Biochemist: The target is a formylglycine-generating enzyme family protein from the Bacteroidota/Chlorobiota group, possibly a single domain of it: MKKLTLFLLTCFFVTNITAQTKPQIEWVNIPGGIFIMGSDTGEVNRHDDEAQLQVTISAFKMSKYEITFEQYNMFCKATGKVKPDDKGWGQGKHPVINVSWDDANAFSEWMGCRLPTEAEWEYACRAGSDTPFNTGDNLTTSQANYDGNYPYNNNVKGKYLKKTLAVGSFAPNAFGLYDMHGNVWEWCSDFYSDYSLDLQTNPKGPSSGKYRVRRGGGWGDSSQACRSAFRDSGDPSGSGTGIGFRIVTNN

The starting binder is a nanobody: QVQLQESGGGLVQAGGSLRLSCAASGGTSVRIGRAWFRQAPGKAREFAAGIAWDEDNTDYEDSVKGRFTISRDNAKNTMYLQMNSLKPEDTAVYYCAAKGFSFLTSPHIESHYDYWGKGTQVTVSS

A model of the two together, with the target as the first chain:
């Protein structure tokens, strides 16, 4: 009599699945609409690259704040990228600085998001305003972090902090977005180029170029550089202590 | 009111060197961006070299990289362009330009410059 004893060998493979922790983003819903991009010819300190055009923007979501060191450091940890220098101004809720366009784009893609277009950025910044700032005809250092020794249109002088502030230190605009004026310049997706003055819907800029767009002004800039219409650009591999970004996603 | 005066242009043989100077007067800020633009005969004016508010933030047009060096002397309120290994293609009127405000960012955008010199001719013979 042969008893067949069947041994059921159950191997439990314990796999350590570590989900990458993604930073939490506070989103603002930006409504679709039509706006005038650029500045009126009578706007004080207008530059020739700010020609007006009508733009139609589809609804999208924008991060309420500039991306912080706390959020960006999670990307560095997950990917092995070197953490950018904070200049000793603090990490945590300070906007990330010393990031290139390439760095900002890589973070955005890692999030399943993107950088705003230049037109999306200005539309969101204006939040329905046609004035030089979303605060009206002028800006003060109680409303934004910039070099208050250089006020706009003969306004009063203010503070010059010589560093970033934590995001959200001032009142938001009418869409609920913070720090659209000052603190850090913000990378946009577009290559810098003269505007096409034809009517445009969701313009993305030219398909090629040398420099990427930056908007908003930073802590070390005069108030005129913080105007909603003011355009800057830089080498996509370049960075600086006054340069960061925010992100957007489609609805 | 800021006024800019270029000097140091002239005729030079290919492979030679020139040093351009741009003295600023009537303004006060050493924290403003400065640049050299150039206009060859029959061509649009183009960026050549610039230096931002932060002296470590310089930029050069690709055809002049490694040959041209921009610098400034804040005590004299003067900007310089050292031009080495000059080529006939470098023949142009060279303009210095200055921004009228504090600005941390890139020096290459022509429309950001509020003040312009009258230009100095550089001619490079073959």
């Amino acid at each position: 009599m042969k008893k067949l004893t069947l041994f059921l060998l159950t191997c439990f493979f314990v796999t350590n699945i570590t989900a990458q922790t993604k930073p939490q983003i506070e989103w603002v819903n930006i409504p679709g609409g039509i706006f005038i991009m650029g500045s009126d010819t009578g706007e004080v300190n207008r530059h020739d690259d700010e020609a007006q055009l009508q733009v139609t923007i589809s609804a999208f979501k924008m991060s309420k704040y500039e991306i912080t060191f706390e959020q960006y450091n999670m990307f560095c940890k997950a990917t092995g990228k070197v953490k950018p220098d904070d200049k000793g101004w603090g990490q945590g809720k300070h906007p990330v600085i010393n990031v290139s366009w390439d760095d900002a784009n890589a973070f955005s893609e890692w999030m399943g998001c993107r950088l705003p277009t230049e037109a999306e950025w200005e539309y969101a910044c204006r939040a329905g305003s046609d004035t030089p700032f979303n605060t009206g005809d002028n800006l003060t250092t109680s409303q934004a972090n910039y070099d208050g020794n250089y006020p706009y249109n003969n306004n009063v002088k203010g503070k010059y902090l010589k560093k970033t502030l934590a995001v959200g230190s001032f009142a938001p605009n009418a869409f609920g977005l913070y720090d659209m004026h000052g603190n850090v310049w913000e990378w946009c997706s577009d290559f810098y180029s003269d505007y096409s003055l034809d009517l445009q819907t969701n313009p993305k800029g030219p398909s090629s170029g040398k420099y990427r767009v930056r908007r908003g002004g930073g802590w070390g800039d005069s108030s005129q550089a913080c105007r909603s219409a003011f355009r800057d650009s830089g080498d996509p591999s370049g960075s600086g202590t006054g340069i960061g970004f925010r992100i957007v996603t489609n609805n | 009111q800021v006024q800019l005066q270029e000097s140091g242009g002239g005729l030079v043989q290919a492979g030679g060197s020139l040093r351009l100077s741009c003295a600023a007067s009537g303004g006060t800020s050493v924290r403003i961006g400065r640049a050299w633009f150039r206009q060859a005969p029959g061509k649009a004016r183009e960026f050549a070299a610039g230096i931002a508010w932060d002296e470590d933030n310089t930029d050069y047009e690709d055809s002049v990289k490694g040959r041209f060096t921009i610098s400034r002397d804040n005590a004299k309120n003067t900007m310089y362009l050292q031009m080495n290994s000059l080529k006939p293609e470098d023949t142009a009127v060279y303009y210095c330009a200055a921004k009228g405000f504090s600005f941390l960012t890139s020096p290459h955008i022509e429309s950001h410059y509020d003040y312009w010199g009258k230009g100095t001719q550089v001619t490079v013979s073959s």

Where do they meet?

Structural biologist: On a surface made mostly of loops. The binder's CDR3 lies against the target's aromatic W185, W219 and F230 and acidic D49, D221 and D232, with help from CDR1, CDR2 and the framework. Numbering runs sequentially along each chain, without an antibody scheme. All structures and outcomes here are predicted rather than measured.

Biochemist: The first round is F103G, in CDR3. The phenylalanine only grazes the target's D221.

Structural biologist: That is predicted to be very helpful, and it becomes the current lead. Glycine sits lightly against the target's G220 and D221. The ring contributed little, and removing it probably lets the loop settle.

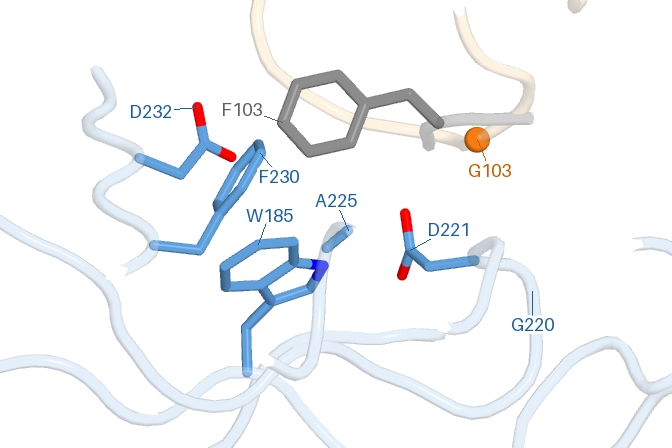
F103G near target G220 and D221, with the old side chain gray, the new one orange and target residues blue. Only one of the repeated predictions is pictured each time, with dashes for its possible hydrogen bonds; the text goes by what most predictions agree on, which may be fewer bonds.

Biochemist: Next come F101L and T105N together. F101 rests on the target's H47, Q224 and F230, and T105 on its W185, F230 and D232.

Structural biologist: The pair is predicted to be severely damaging. No reliable binding arrangement emerges, so there are no new contacts to interpret, and neither change can be singled out.

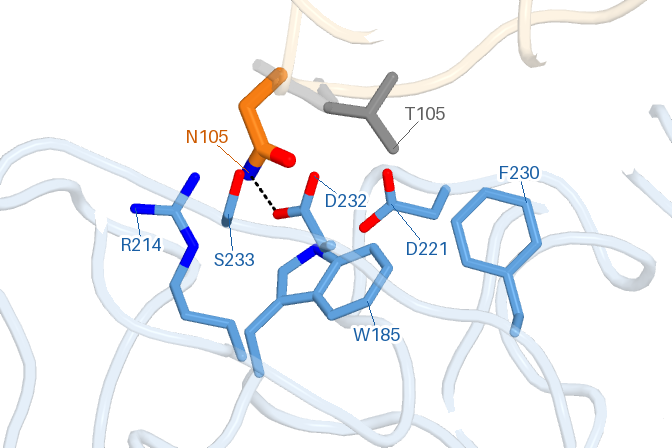
T105N with target W185, F230 and D232.

Biochemist: And F101L with T105V, replacing those same contacts?

Structural biologist: Again, predicted to be very harmful. Leucine loses the target's H47, and valine loses D232. The ring's reach or threonine's hydroxyl could be what is missed.

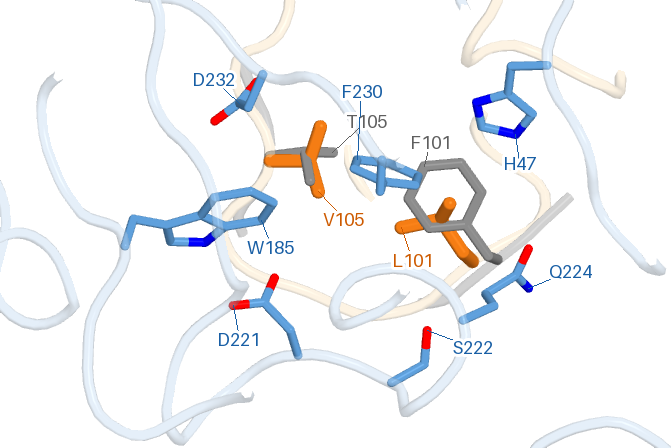
T105V and F101L with target H47, W185, F230 and D232.

Biochemist: What about S106N? This CDR3 serine hydrogen-bonds to the target's R214, D232 and S233.

Structural biologist: It is predicted to be harmful. Asparagine keeps the bonds to D232 and S233 but loses R214, suggesting that a short hydroxyl suits the spacing better.

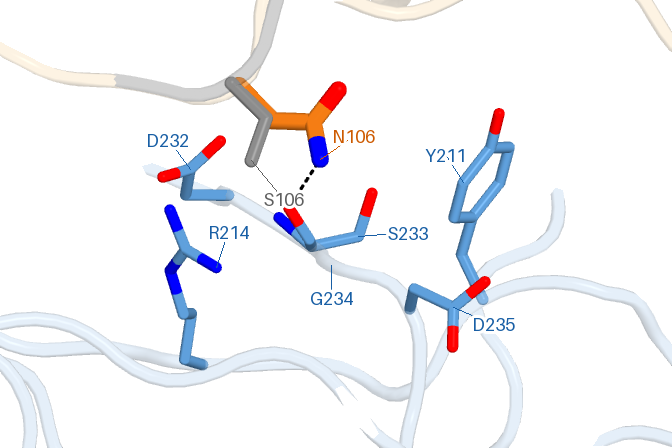
S106N with target R214, D232 and S233.

Biochemist: D114K reverses a charge late in CDR3, where the aspartate has no lasting contact with the target.

Structural biologist: The reversal is predicted to be advantageous and joins F103G in the current lead. Lysine makes no lasting contact either, so contacts don't explain the gain. Less repulsion from an acidic site is one possibility.

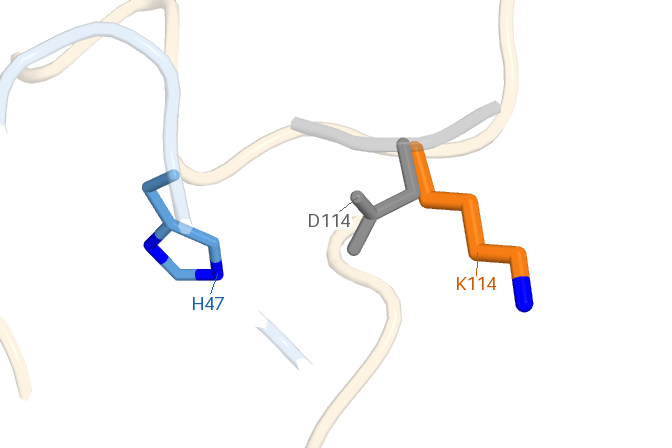
D114K with target H47.

Biochemist: Now F101L with S102P. F101 has its H47, Q224 and F230 contacts, while S102 touches the target's Y150 and hydrogen-bonds to S222.

Structural biologist: Together they are predicted to be damaging. Leucine trades H47 and F230 for Y150 and S222, and proline keeps only part of the bonding to S222. The binder's W53 gains the target's W219, but its S111 loses a hydrogen bond to D49. The loop seems to shift.

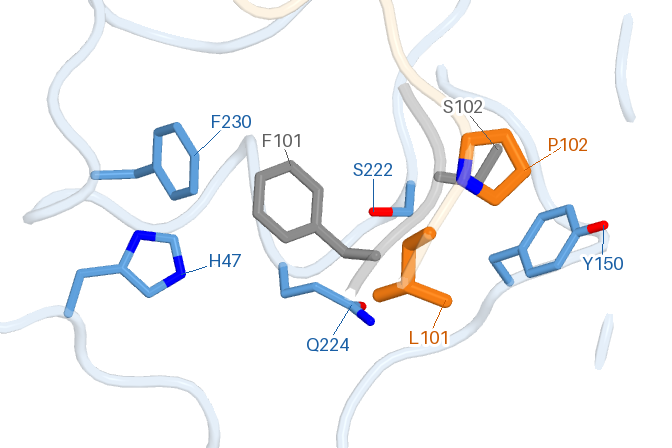
F101L and S102P with target H47, Y150, S222 and F230.

Biochemist: What does S102P do alone to that Y150 and S222 site?

Structural biologist: It is predicted to be tolerated, with no clear gain, so serine stays. Proline retains Y150 and loses S222, while the binder's S111 gains a backbone bond to the target's H47. That implicates F101L in the previous round's loss.

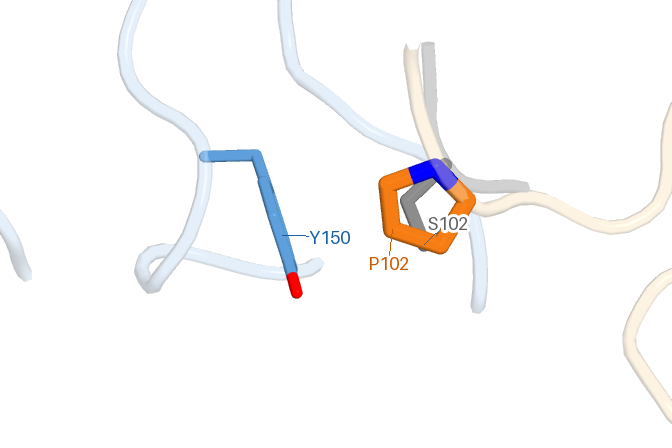
S102P with target Y150.

Biochemist: In CDR1, R31 forms a salt bridge with the target's D147. How does R31K fare?

Structural biologist: The swap is predicted to be harmless, but isn't kept. Lysine loses the bridge and merely brushes the target's Y150 and Y160, so that bridge appears dispensable.

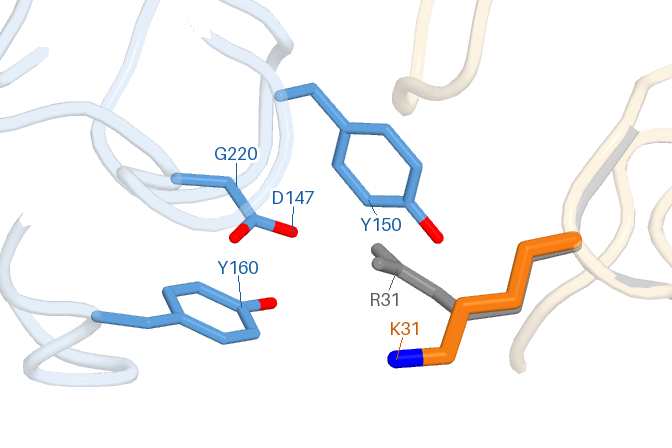
R31K with target D147, Y150 and Y160.

Biochemist: Back in CDR3, S111G. The serine lies against the target's D48 and D49 and hydrogen-bonds to D49.

Structural biologist: This one is predicted to be highly damaging. Glycine gives up both aspartates and hardly reaches the target's H47. Lost contact and a looser backbone may both contribute.

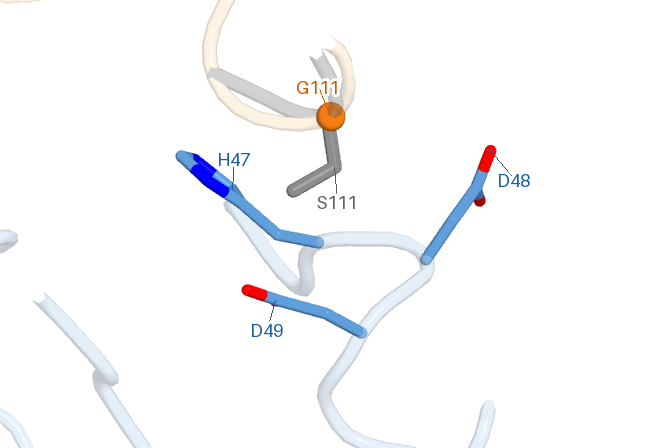
S111G with target H47, D48 and D49.

Biochemist: Then L104F with S111A. L104 leans on the target's W219 and bonds to D221 through its backbone, and S111 has those aspartate contacts.

Structural biologist: The combination is predicted to be helpful, and both enter the current lead. Phenylalanine keeps leucine's contacts and adds G220, plausibly because a flat ring covers this aromatic patch well. Alanine still touches D49, and the binder's H112 gains contact with D232. Neither change can take sole credit, but the hydroxyl at 111 looks unnecessary here.

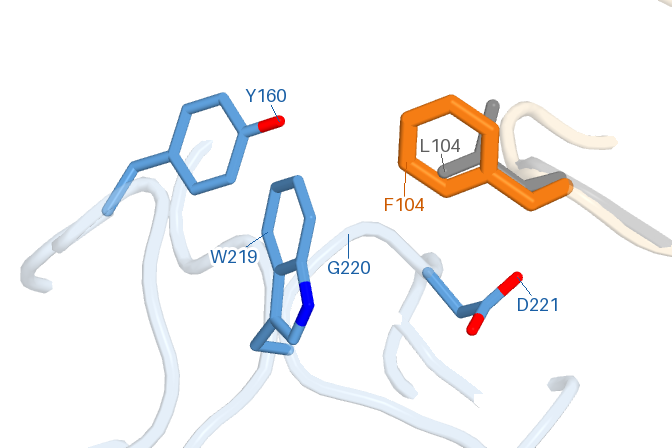
L104F with target W219, G220 and D221.

Biochemist: What of S106L, at the serine bonded to the target's R214, D232 and S233?

Structural biologist: Leucine there is predicted to be very harmful, and no dependable complex is modelled. Taken with asparagine, this suggests a tight polar spot that suits greasy bulk even less.

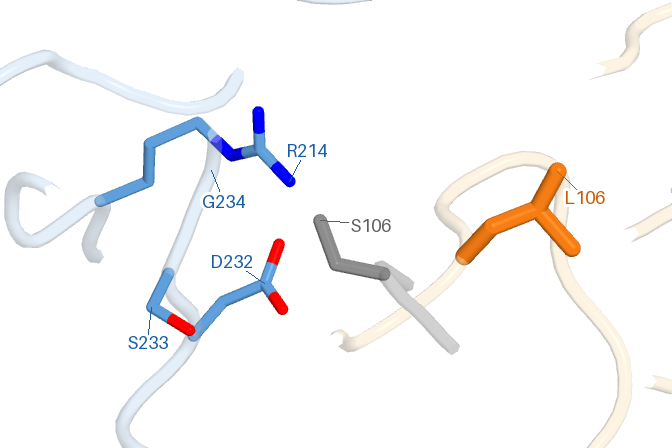
S106L with target R214, D232 and S233.

Biochemist: E110K reverses another CDR3 charge. The glutamate has no persistent partner on the target.

Structural biologist: It is predicted to be harmless, and the current lead stands. Lysine finds no partner either, so added positive charge is apparently no general recipe.

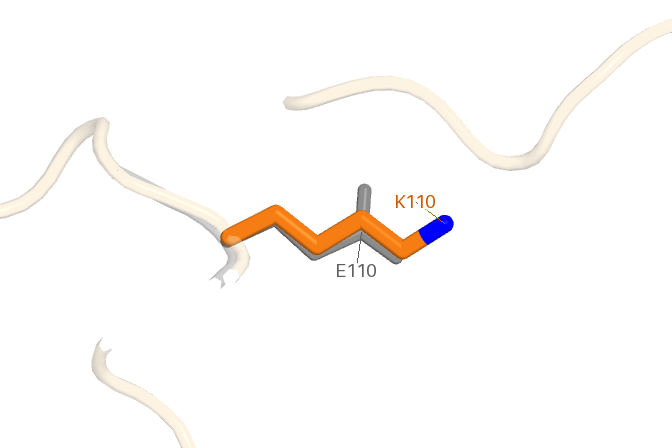
E110K, with no target residue close enough to draw.

Biochemist: And H108L? The histidine sits against the target's Y211 and S233, hydrogen-bonding to the latter.

Structural biologist: That change is predicted to be damaging. Leucine keeps only Y211, and the bonds from binder D59 to Y211 and binder S106 to R214 disappear too. The polar ring may hold this whole edge in register.

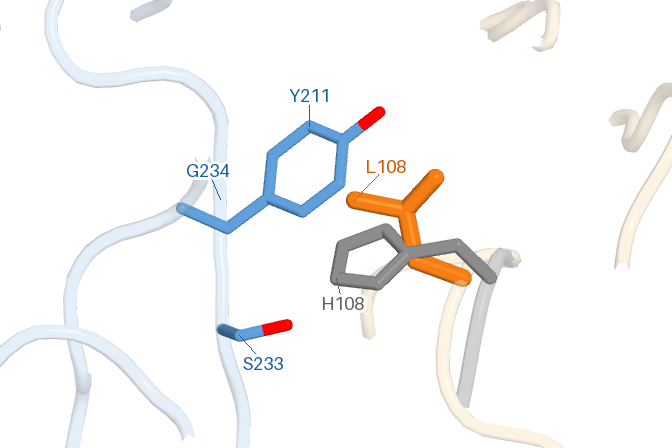
H108L with target Y211 and S233.

Biochemist: Next door is P107L, where proline makes no regular contact with the target.

Structural biologist: Leucine is predicted to be tolerated, though it isn't adopted. It makes no regular contact either. The same D59 and S106 bonds vanish while S106 gains one to the target's D232, so losing them needn't be costly in itself.

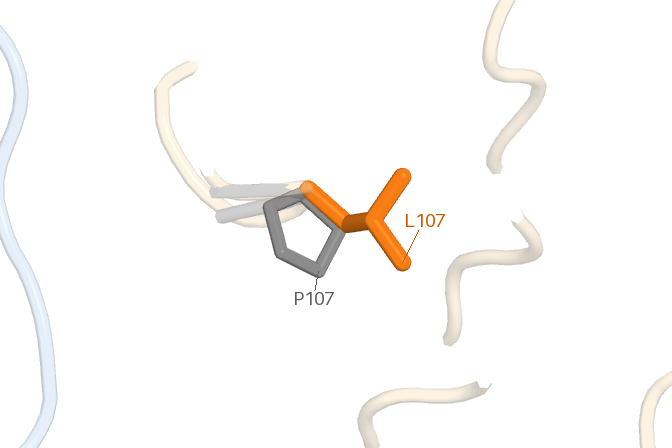
P107L, with no target residue close enough to draw.

Biochemist: How about T105V with I109T? T105 contacts the target's W185, F230 and D232, and I109 its Y192, D232 and S233.

Structural biologist: The two are predicted to be harmful. Valine keeps all those partners, but threonine at 109 retains only Y192, and the binder's H112 loses D232. Reduced bulk at 109 is a plausible cause, though valine isn't cleared.

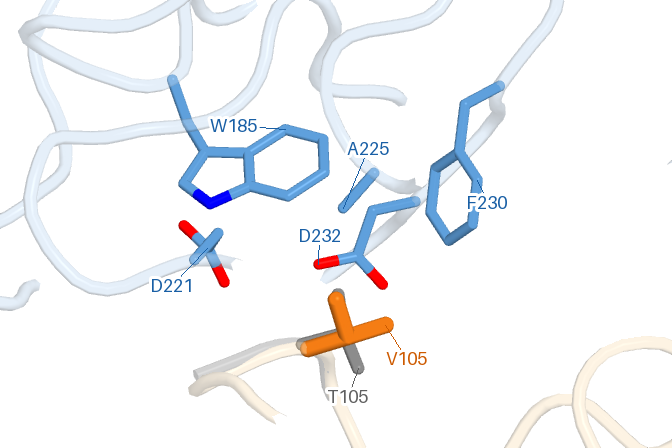
T105V with target W185, F230 and D232.

Biochemist: Now G100Y with F101L. G100 just skims the target's Q224, and F101 rests on H47, Q224 and F230.

Structural biologist: This pairing is predicted to be damaging. Tyrosine still only skims Q224, leucine touches just Y150, and the binder's S102 loses its bonds to S222. New contacts elsewhere, including a salt bridge from binder E61 to target K210, apparently don't compensate. Either change could be responsible.

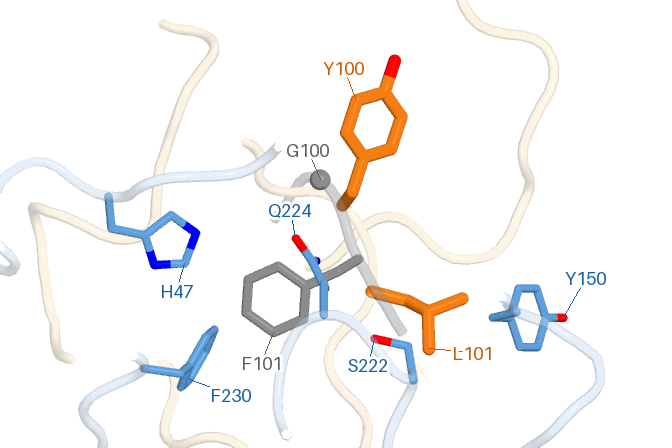
F101L and G100Y with target H47, Y150, Q224 and F230.

Biochemist: And G103S, where glycine lightly touches the target's G220 and D221?

Structural biologist: Serine is predicted to be harmful. It gains a hydrogen bond to D221, yet the binder's H112 loses contact with D232. Since glycine outdoes both serine and phenylalanine, the loop probably needs its minimal size or backbone freedom.

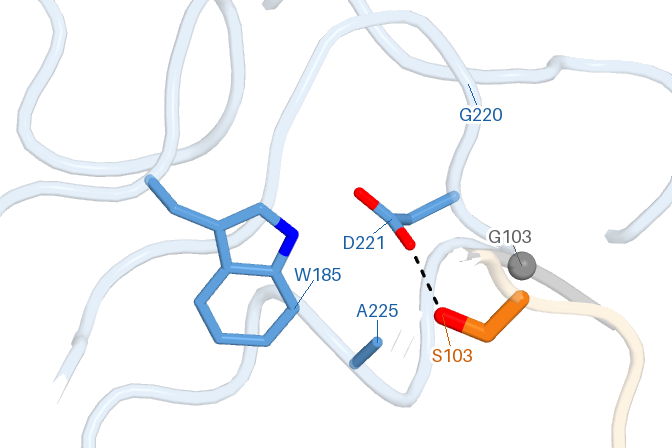
G103S with target G220 and D221.

Biochemist: Which design comes out best overall?

Structural biologist: The one carrying F103G, L104F, S111A and D114K. It is predicted to be far better than the start, with a confidently modelled interface: QVQLQESGGGLVQAGGSLRLSCAASGGTSVRIGRAWFRQAPGKAREFAAGIAWDEDNTDYEDSVKGRFTISRDNAKNTMYLQMNSLKPEDTAVYYCAAKGFSGFTSPHIEAHYKYWGKGTQVTVSS

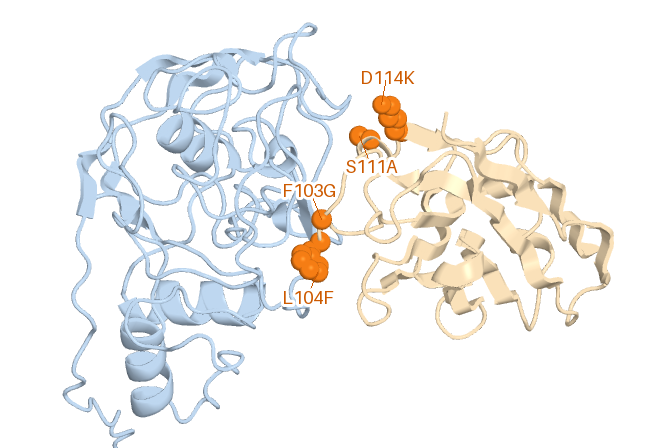
The final complex, target pale blue and binder pale orange, with side chains that differ from the start as orange spheres.

Biochemist: So what does this target want from a binder?

Structural biologist: The predictions favor a CDR3 that lays rings on the target's aromatic residues: F101 against H47 and F230, H112 against the same pair, and F104 against W219, although F104 arrived only alongside A111. They favor glycine at 103, a small polar serine at 106 for the target's R214 and S233, and histidine at 108 for its Y211 and S233. Position 111 seems to need a small side chain against the target's D49, and lysine beats aspartate at 114. T105 and I109 are worth keeping, though neither was changed alone.

Binder positions 31, 102, 107 and 110 each accept the substitution tried. The predictions argue against a side chain at 103, anything larger at 106, leucine at 108, glycine at 111, and leucine at 101, which features only in losing combinations.